The target is a phage tail protein from Pseudomonas, possibly a single domain of it.

Target sequence: METFNGKPLPSELRRLARKSIGDCASVMVLAAEALENGTAPEFKGRPLVGALQSLSTRNMGDAKAAMQVAAGSLSGELKVPSAKAQ

Starting nanobody, numbered sequentially along the chain: QVQLQESGGGLVQAGGSLRLSCAASGNISSFFLSGWYRQAPGKERELVAGIFSSGYTRYADSVKGRFTISRDNAKNTVYLQMNSLKPEDTAVYYCAVLEDFSLGSVESYWYWGQGTQVTVSS

The predicted pose of the binder on its target:
Amino acid sequence: METFNGKPLPSELRRLARKSIGDCASVMVLAAEALENGTAPEFKGRPLVGALQSLSTRNMGDAKAAMQVAAGSLSGELKVPSAKAQ
Amino acid sequence: QVQLQESGGGLVQAGGSLRLSCAASGNISSFFLSGWYRQAPGKERELVAGIFSSGYTRYADSVKGRFTISRDNAKNTVYLQMNSLKPEDTAVYYCAVLEDFSLGSVESYWYWGQGTQVTVSS
């Protein structure tokens, strides 16, 4: 189970979403569900991982960090990095 | 493109300490994730410690409390302080950075160092 600050990441995403509005709140709730269900949903026609990454740049502190960890976890890149180089 | 150079590996007795350094040719604070992976013989490469652009750090459970990742943005360098080393920590340690994810328009771009051997003897 992925954690954030010692707590389950899905729970922390929902807690942080309650302090957010708009797309940031929506993607954090969706990320919590995706982590629990093992799914790869889309947000507004784009992969959730991409939405998390881009929206995290508009955030600070724990919300930014939690969205980054969620994006890394949902992408699978933290466990199995892609072999490609730029 | 990014080039990474690791240093600080070597042979150490159990309970000892080592500090790994990874100097990057680019702006390390702008990468989504910078960190250290390790690979022991016969095992898959695993994340040891990572630091996100936000500054948030993540550790493998097996190293929590013993290893500390940090970065010096002015020197474009990431460090891994390894304390209380165990024989199980024996591996080649690779510095790695993830520039961005491959999400629609840009492929995920991982850059890897050549690796530095850490050997922990009893």
């Amino acid at each position: 189970m992925e954690t954030f600050n010692g707590k389950p990441l899905p729970s922390e995403l929902r807690r942080l979403a309650r302090k957010s509005i708009g797309d940031c709140a929506s993607v954090m709730v969706l990320a919590a569900e995706a982590l629990e269900n093992g799914t790869a949903p889309e947000f507004k026609g784009r992969p959730l991982v991409g939405a998390l990454q881009s929206l995290s740049t508009r955030n600070m502190g724990d919300a930014k960090a939690a969205m980054q960890v969620a994006a890394g976890s949902l992408s699978g890149e933290l466990k199995v990095p892609s072999a490609k180089a730029q | 493109q990014v080039q990474l150079q690791e240093s600080g590996g070597g042979l150490v007795q159990a309970g000892g300490s080592l500090r790994l350094s990874c100097a990057a040719s680019g702006n390390i604070s702008s990468f989504f994730l910078s960190g250290w992976y390790r690979q022991a013989p016969g095992k898959e490469r695993e994340l040891v410690a990572g630091i996100f652009s936000s500054g948030y750090t993540r550790y493998a459970d097996s190293v929590k409390g013993r290893f500390t990742i940090s970065r010096d943005n002015a020197k474009n360098t990431v460090y891994l302080q390894m304390n209380s080393l165990k024989p199980e920590d024996t591996a080649v340690y690779y510095c790695a950075v993830l520039e961005d994810f491959s999400l629609g328009s840009v492929e995920s771009y991982w850059y890897w160092g050549q690796g530095t051997q850490v050997t922990v003897s009893s």

All structures and outcomes here are computed predictions, not laboratory measurements.

The first candidate has threonine in place of Phe52 and tryptophan in place of Ser54, both in the binder's CDR2. Phe52 rests on target Gln68, Val69 and Leu78, while Ser54 lies against target Lys64 and Ala65 and hydrogen-bonds to Gln68. The likely result is a large loss in predicted affinity relative to the starting design. No reliable binding mode emerges, and neither replacement can be blamed individually.

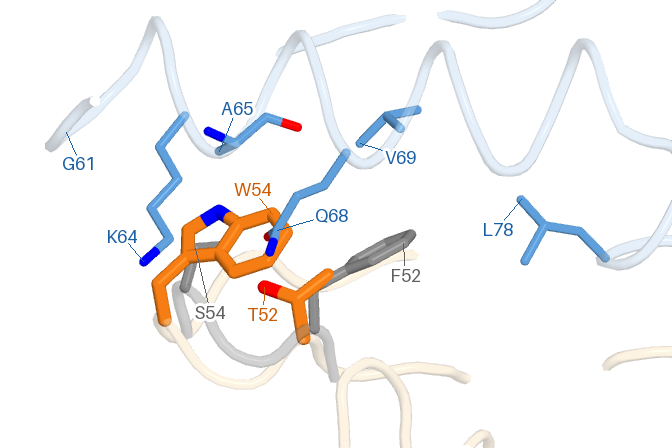
Thr52 and Trp54, overlaid on the earlier pose, near target Lys64, Gln68 and Leu78 (old side chains gray, new orange, target blue). In every panel, a dashed line is a polar contact in that particular model; the text counts only contacts that most of the models share.

Tryptophan in place of Phe52 alone changes the ring facing target Gln68, Val69 and Leu78. The predicted consequence for complex formation is a large loss. The binder cannot be placed with confidence, suggesting that this site has no room for a bigger ring.

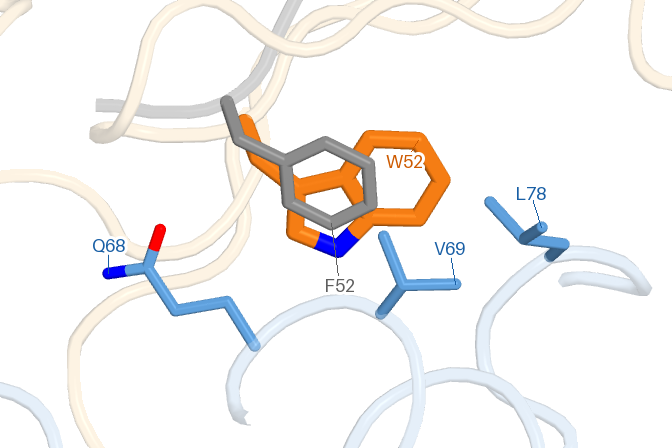
Tryptophan in place of Phe52, with target Gln68, Val69 and Leu78.

The next candidate combines methionine in place of Ser54, a partner of target Gln68, with histidine in place of Tyr111, which touches target Gln86 from CDR3. The modelled interaction is greatly weakened. The pose is uncertain; losing the serine hydroxyl may contribute, though the histidine could too.

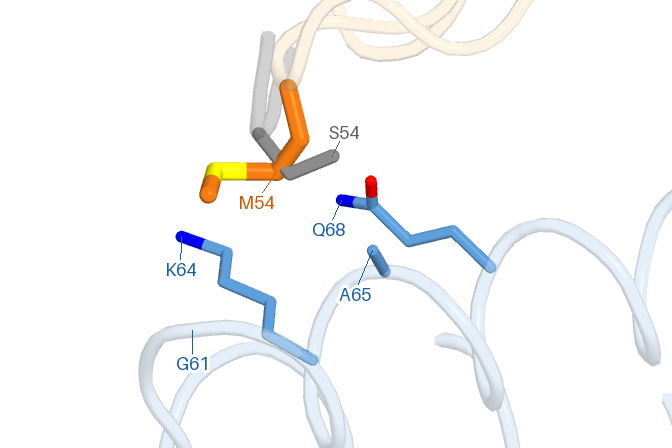
Methionine in place of Ser54, with target Lys64, Ala65 and Gln68.

Tyrosine in place of Arg58 accompanies glutamine in place of Ser108. Arg58, in CDR2, forms a salt bridge with target Glu2 and touches Leu78; Ser108, in CDR3, hydrogen-bonds to target Glu77. Calculations indicate that the pair is roughly neutral toward complex formation, and it is not retained. Tyr58 hydrogen-bonds to Glu2 and still meets Leu78, perhaps covering for the arginine. Gln108 only grazes the target, and framework Tyr37 loses its bond to the Leu78 backbone.

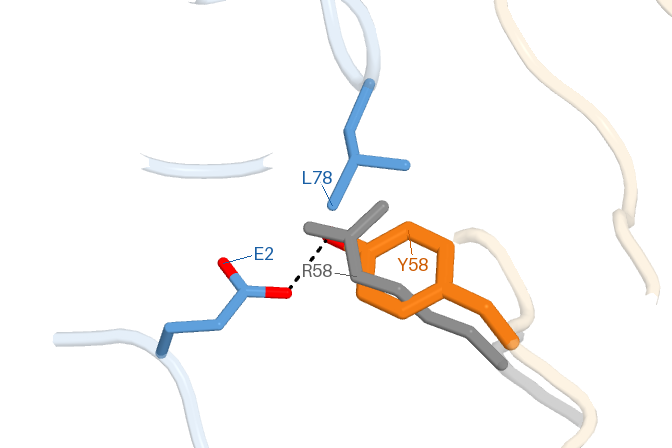
Tyrosine in place of Arg58, with target Glu2 and Leu78.

Arginine in place of Phe32, whose CDR1 ring contacts target Gln53, Gln68 and Ala71, is paired with asparagine in place of Ser108, a partner of target Glu77. This candidate is expected to bind far more weakly than the current lead. No dependable pose results. Since another replacement at 108 was tolerated, exchanging the ring for a charge is the likelier cause.

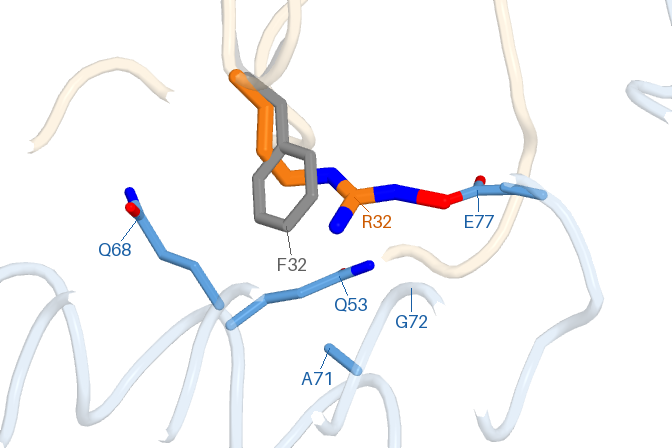
Arginine in place of Phe32, with target Gln53, Gln68 and Ala71.

Another candidate has tyrosine in place of both Glu107 and Trp110 in CDR3. Glu107 touches target Lys84; Trp110 hydrogen-bonds to target Glu77 and covers Pro81 and Ser82. With these tyrosines, the target is predicted to be engaged much less well. The placement is unreliable, possibly because the broad indole or the charge beside Lys84 is missed.

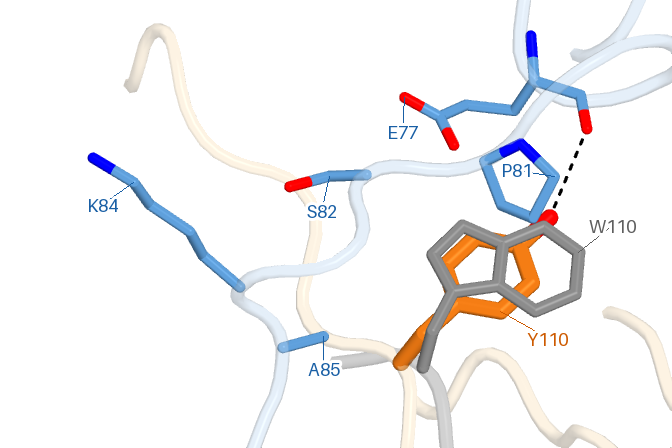
Tyrosine in place of Trp110, with target Glu77, Pro81 and Ser82.

Lysine in place of Arg58 alters the side chain that pairs with target Glu2 and touches Leu78. This probably brings a gain in predicted affinity, and the candidate becomes the current lead. Lysine keeps both interactions, so the contacts do not explain the gain.

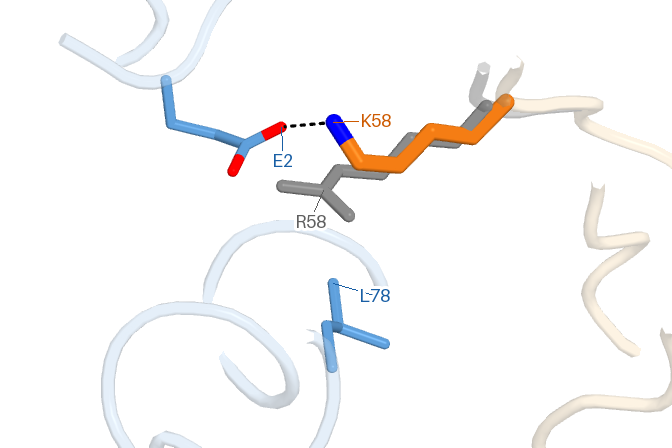
Lysine in place of Arg58, with target Glu2 and Leu78.

Glycine in place of Asp100 comes with aspartate in place of Ser105, both in CDR3. Asp100 hydrogen-bonds to target Gln53, whereas Ser105 has no persistent contact. The computed effect on complex formation is a gain, and both are carried forward. Gly100 hardly reaches Gln53 and Asp105 stays free, but the backbone of binder Phe101 now bonds to Gln53. Glycine may let the loop settle differently, although its effect is not isolated.

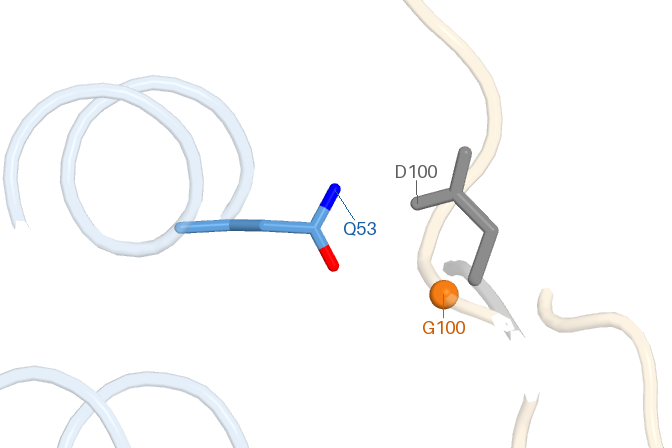
Glycine in place of Asp100, with target Gln53.

Glutamate in place of Ser54 changes a residue bonded to target Gln68 through both backbone and side chain. The predicted interaction is greatly weakened. Glu54 gains a salt bridge with target Lys64 and a bond to the Gly61 backbone, but gives up Gln68 and Ala65. A small residue that holds Gln68 appears to be worth more than the new charge pair.

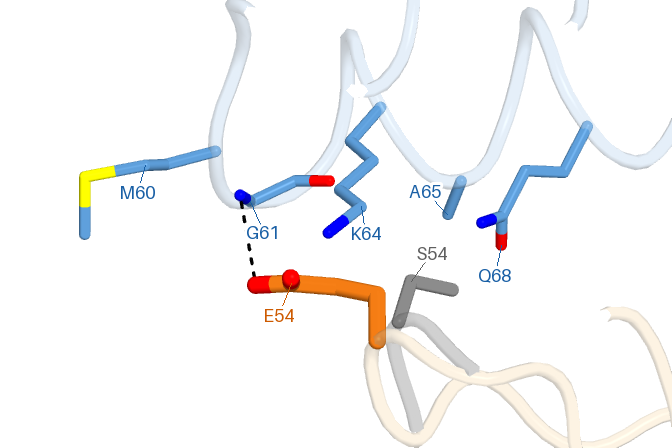
Glutamate in place of Ser54, with target Gly61, Lys64 and Gln68.

Phenylalanine in place of Tyr56 is combined with valine in place of Lys58. Tyr56, in CDR2, sits against target Phe4, Ala65 and Val69 and bonds to the Asn5 backbone; Lys58 pairs with target Glu2. Calculations indicate that this strongly disfavors complex formation. Phe56 keeps the packing without the hydrogen bond, and Val58 has no lasting contact. Both polar links to the target's N-terminal loop disappear, which plausibly explains the loss.

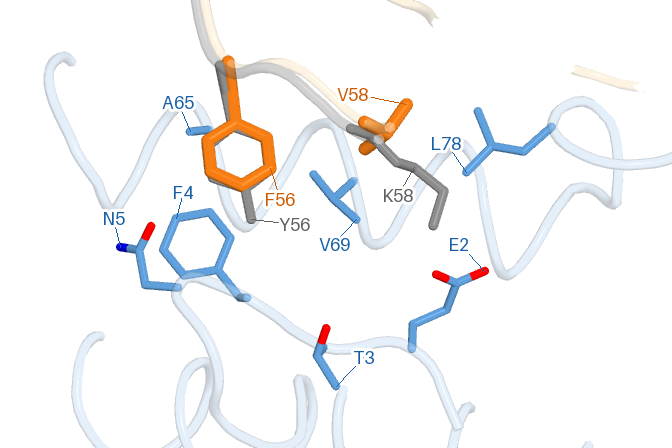
Phe56 and Val58 in place of tyrosine and lysine, with target Glu2, Phe4 and Asn5.

Tyrosine in place of Phe32 joins leucine in place of Phe101. Phe32 now touches target Gln53 and Gln68, and Phe101 lies among target Val49, Gln53, Ala71, Gly72, Ser75 and Glu77. One would expect tighter binding than with the current lead, and both replacements are kept. Tyr32 bonds to the backbone of target Gln68 and Gly72 and reaches Leu78, while Leu101 preserves the phenylalanine's contacts. Binder Leu33, Ser102 and Leu103 gain contacts with target Leu78, Glu77 and Val49, respectively, although Lys58 leaves Leu78. The added hydroxyl and smaller leucine may together allow a closer fit.

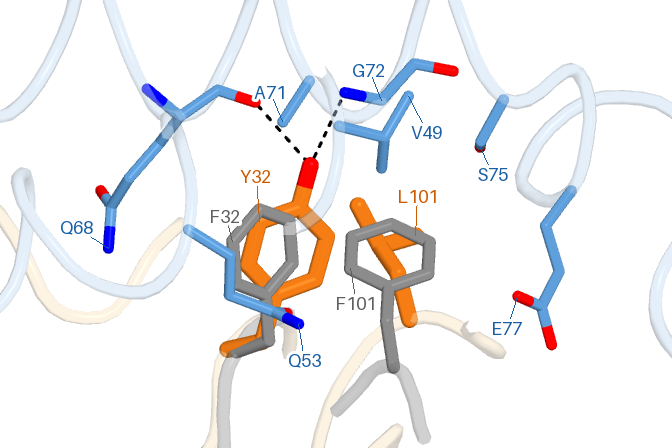
Tyr32 and Leu101 in place of phenylalanines, with target Val49, Gln53, Gln68 and Gly72.

Serine in place of Phe52, the ring on target Val69 and Leu78, is tested with methionine in place of Ser53, which bonds to target Gln68. With these in place, modelled engagement is far worse. No trustworthy pose is found, perhaps because a hydrophobic contact and a hydrogen bond are removed together.

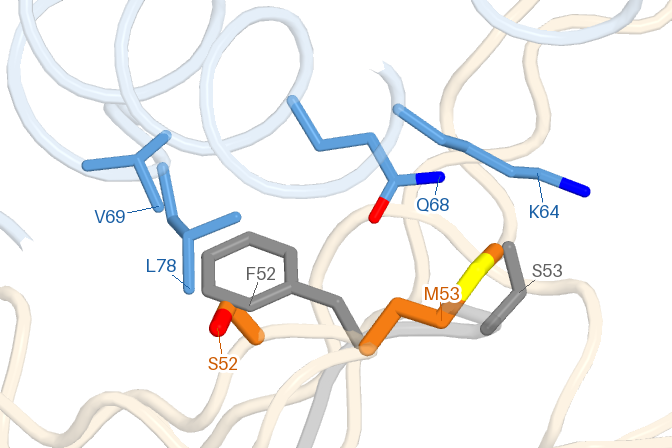
Ser52 and Met53 in place of phenylalanine and serine, with target Gln68, Val69 and Leu78.

Aspartate in place of Phe52 puts a carboxylate where the ring meets target Gln68, Val69 and Leu78. A large loss in predicted affinity is likely. The complex is poorly defined, as might follow from setting a short, charged group against a largely nonpolar patch.

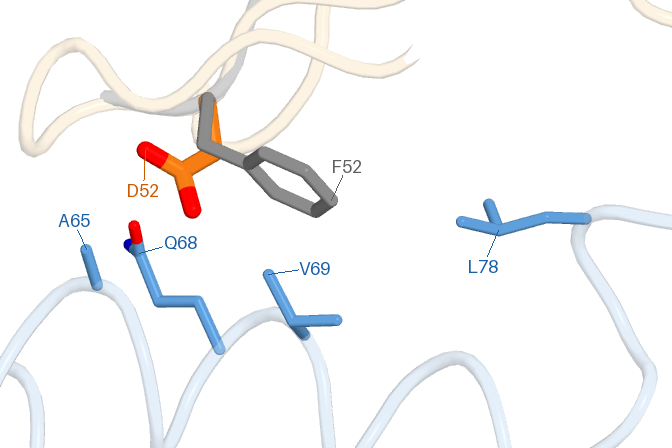
Aspartate in place of Phe52, overlaid on the earlier pose, with target Gln68, Val69 and Leu78.

Phenylalanine in place of Tyr56, the partner of target Asn5, is paired with phenylalanine in place of Leu101, which spans target Val49 to Glu77. The predicted consequence is a large loss. The Asn5 bond goes, Phe101 misses target Gly72, and the recently gained contacts of binder Leu33, Ser102 and Leu103 vanish, though a few others form. Either replacement could be responsible.

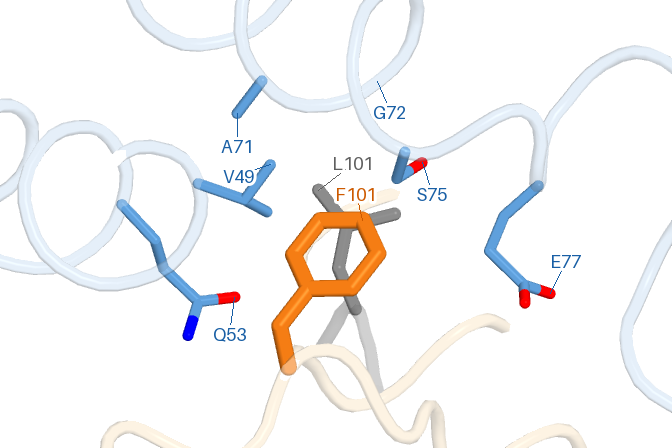
Phenylalanine in place of Leu101, with target Val49, Gln53 and Gly72.

Histidine in place of Tyr32 accompanies isoleucine in place of Leu103. Tyr32 bonds to target Gln68 and Gly72 and touches Leu78; Leu103, in CDR3, rests on target Val49 and Gly50. The computed interaction is greatly weakened. His32 keeps only Gln68, Ile103 keeps only Gly50, and binder Leu33, Ser102 and Glu107 also lose contacts. Both new side chains may lack the necessary reach.

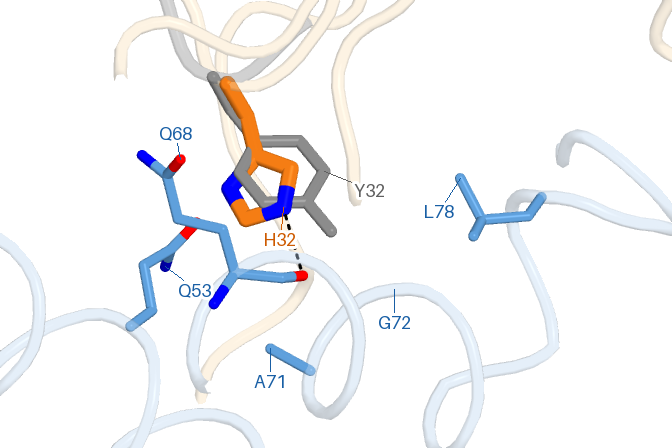
Histidine in place of Tyr32, with target Gln68, Gly72 and Leu78.

Glutamate in place of Leu103 introduces a charge at the position touching target Val49 and Gly50. Calculations indicate that it strongly disfavors complex formation. Glu103 makes no stable contact, and binder Leu101 loses target Val49 and Ala71, despite some new contacts elsewhere. This nonpolar helix surface probably offers a carboxylate no partner.

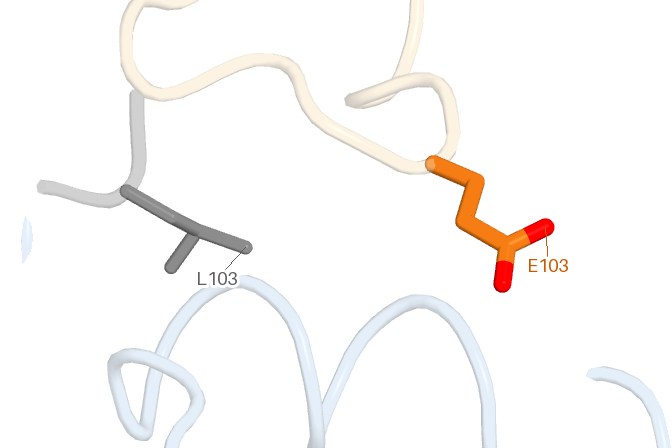
Glutamate in place of Leu103, with the old binder overlaid on the new pose and no target residue near enough to draw.

The best design overall carries Tyr32, Lys58, Gly100, Leu101 and Asp105. It has a confidently modelled interface and is predicted to bind far better than the starting nanobody.

Final sequence: QVQLQESGGGLVQAGGSLRLSCAASGNISSFYLSGWYRQAPGKERELVAGIFSSGYTKYADSVKGRFTISRDNAKNTVYLQMNSLKPEDTAVYYCAVLEGLSLGDVESYWYWGQGTQVTVSS

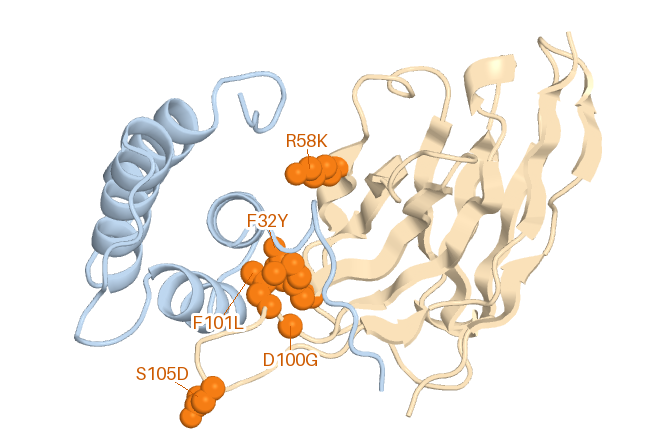
The final complex, with target pale blue, binder pale orange and changed side chains as orange spheres.

For this target, the predictions favor phenylalanine at binder position 52, against target Val69 and Leu78, and serines at 53 and 54 to hydrogen-bond with target Gln68. They favor Tyr56 and Lys58 for polar links to target Asn5 and Glu2. As pairs, they favor Tyr32 with Leu101, against the target's helices, and Gly100 with Asp105. Position 103 appears to need leucine against target Val49 and Gly50. Trp110 and Glu107 are best kept along the target's C-terminal loop, though they were only tested together, while position 108 seems more tolerant. The predictions argue against larger, smaller or charged residues at 52, long side chains at 54, a charge at 32 or 103, and removal of the Tyr56 hydroxyl, with the clearest evidence coming from single replacements at 52, 54 and 103.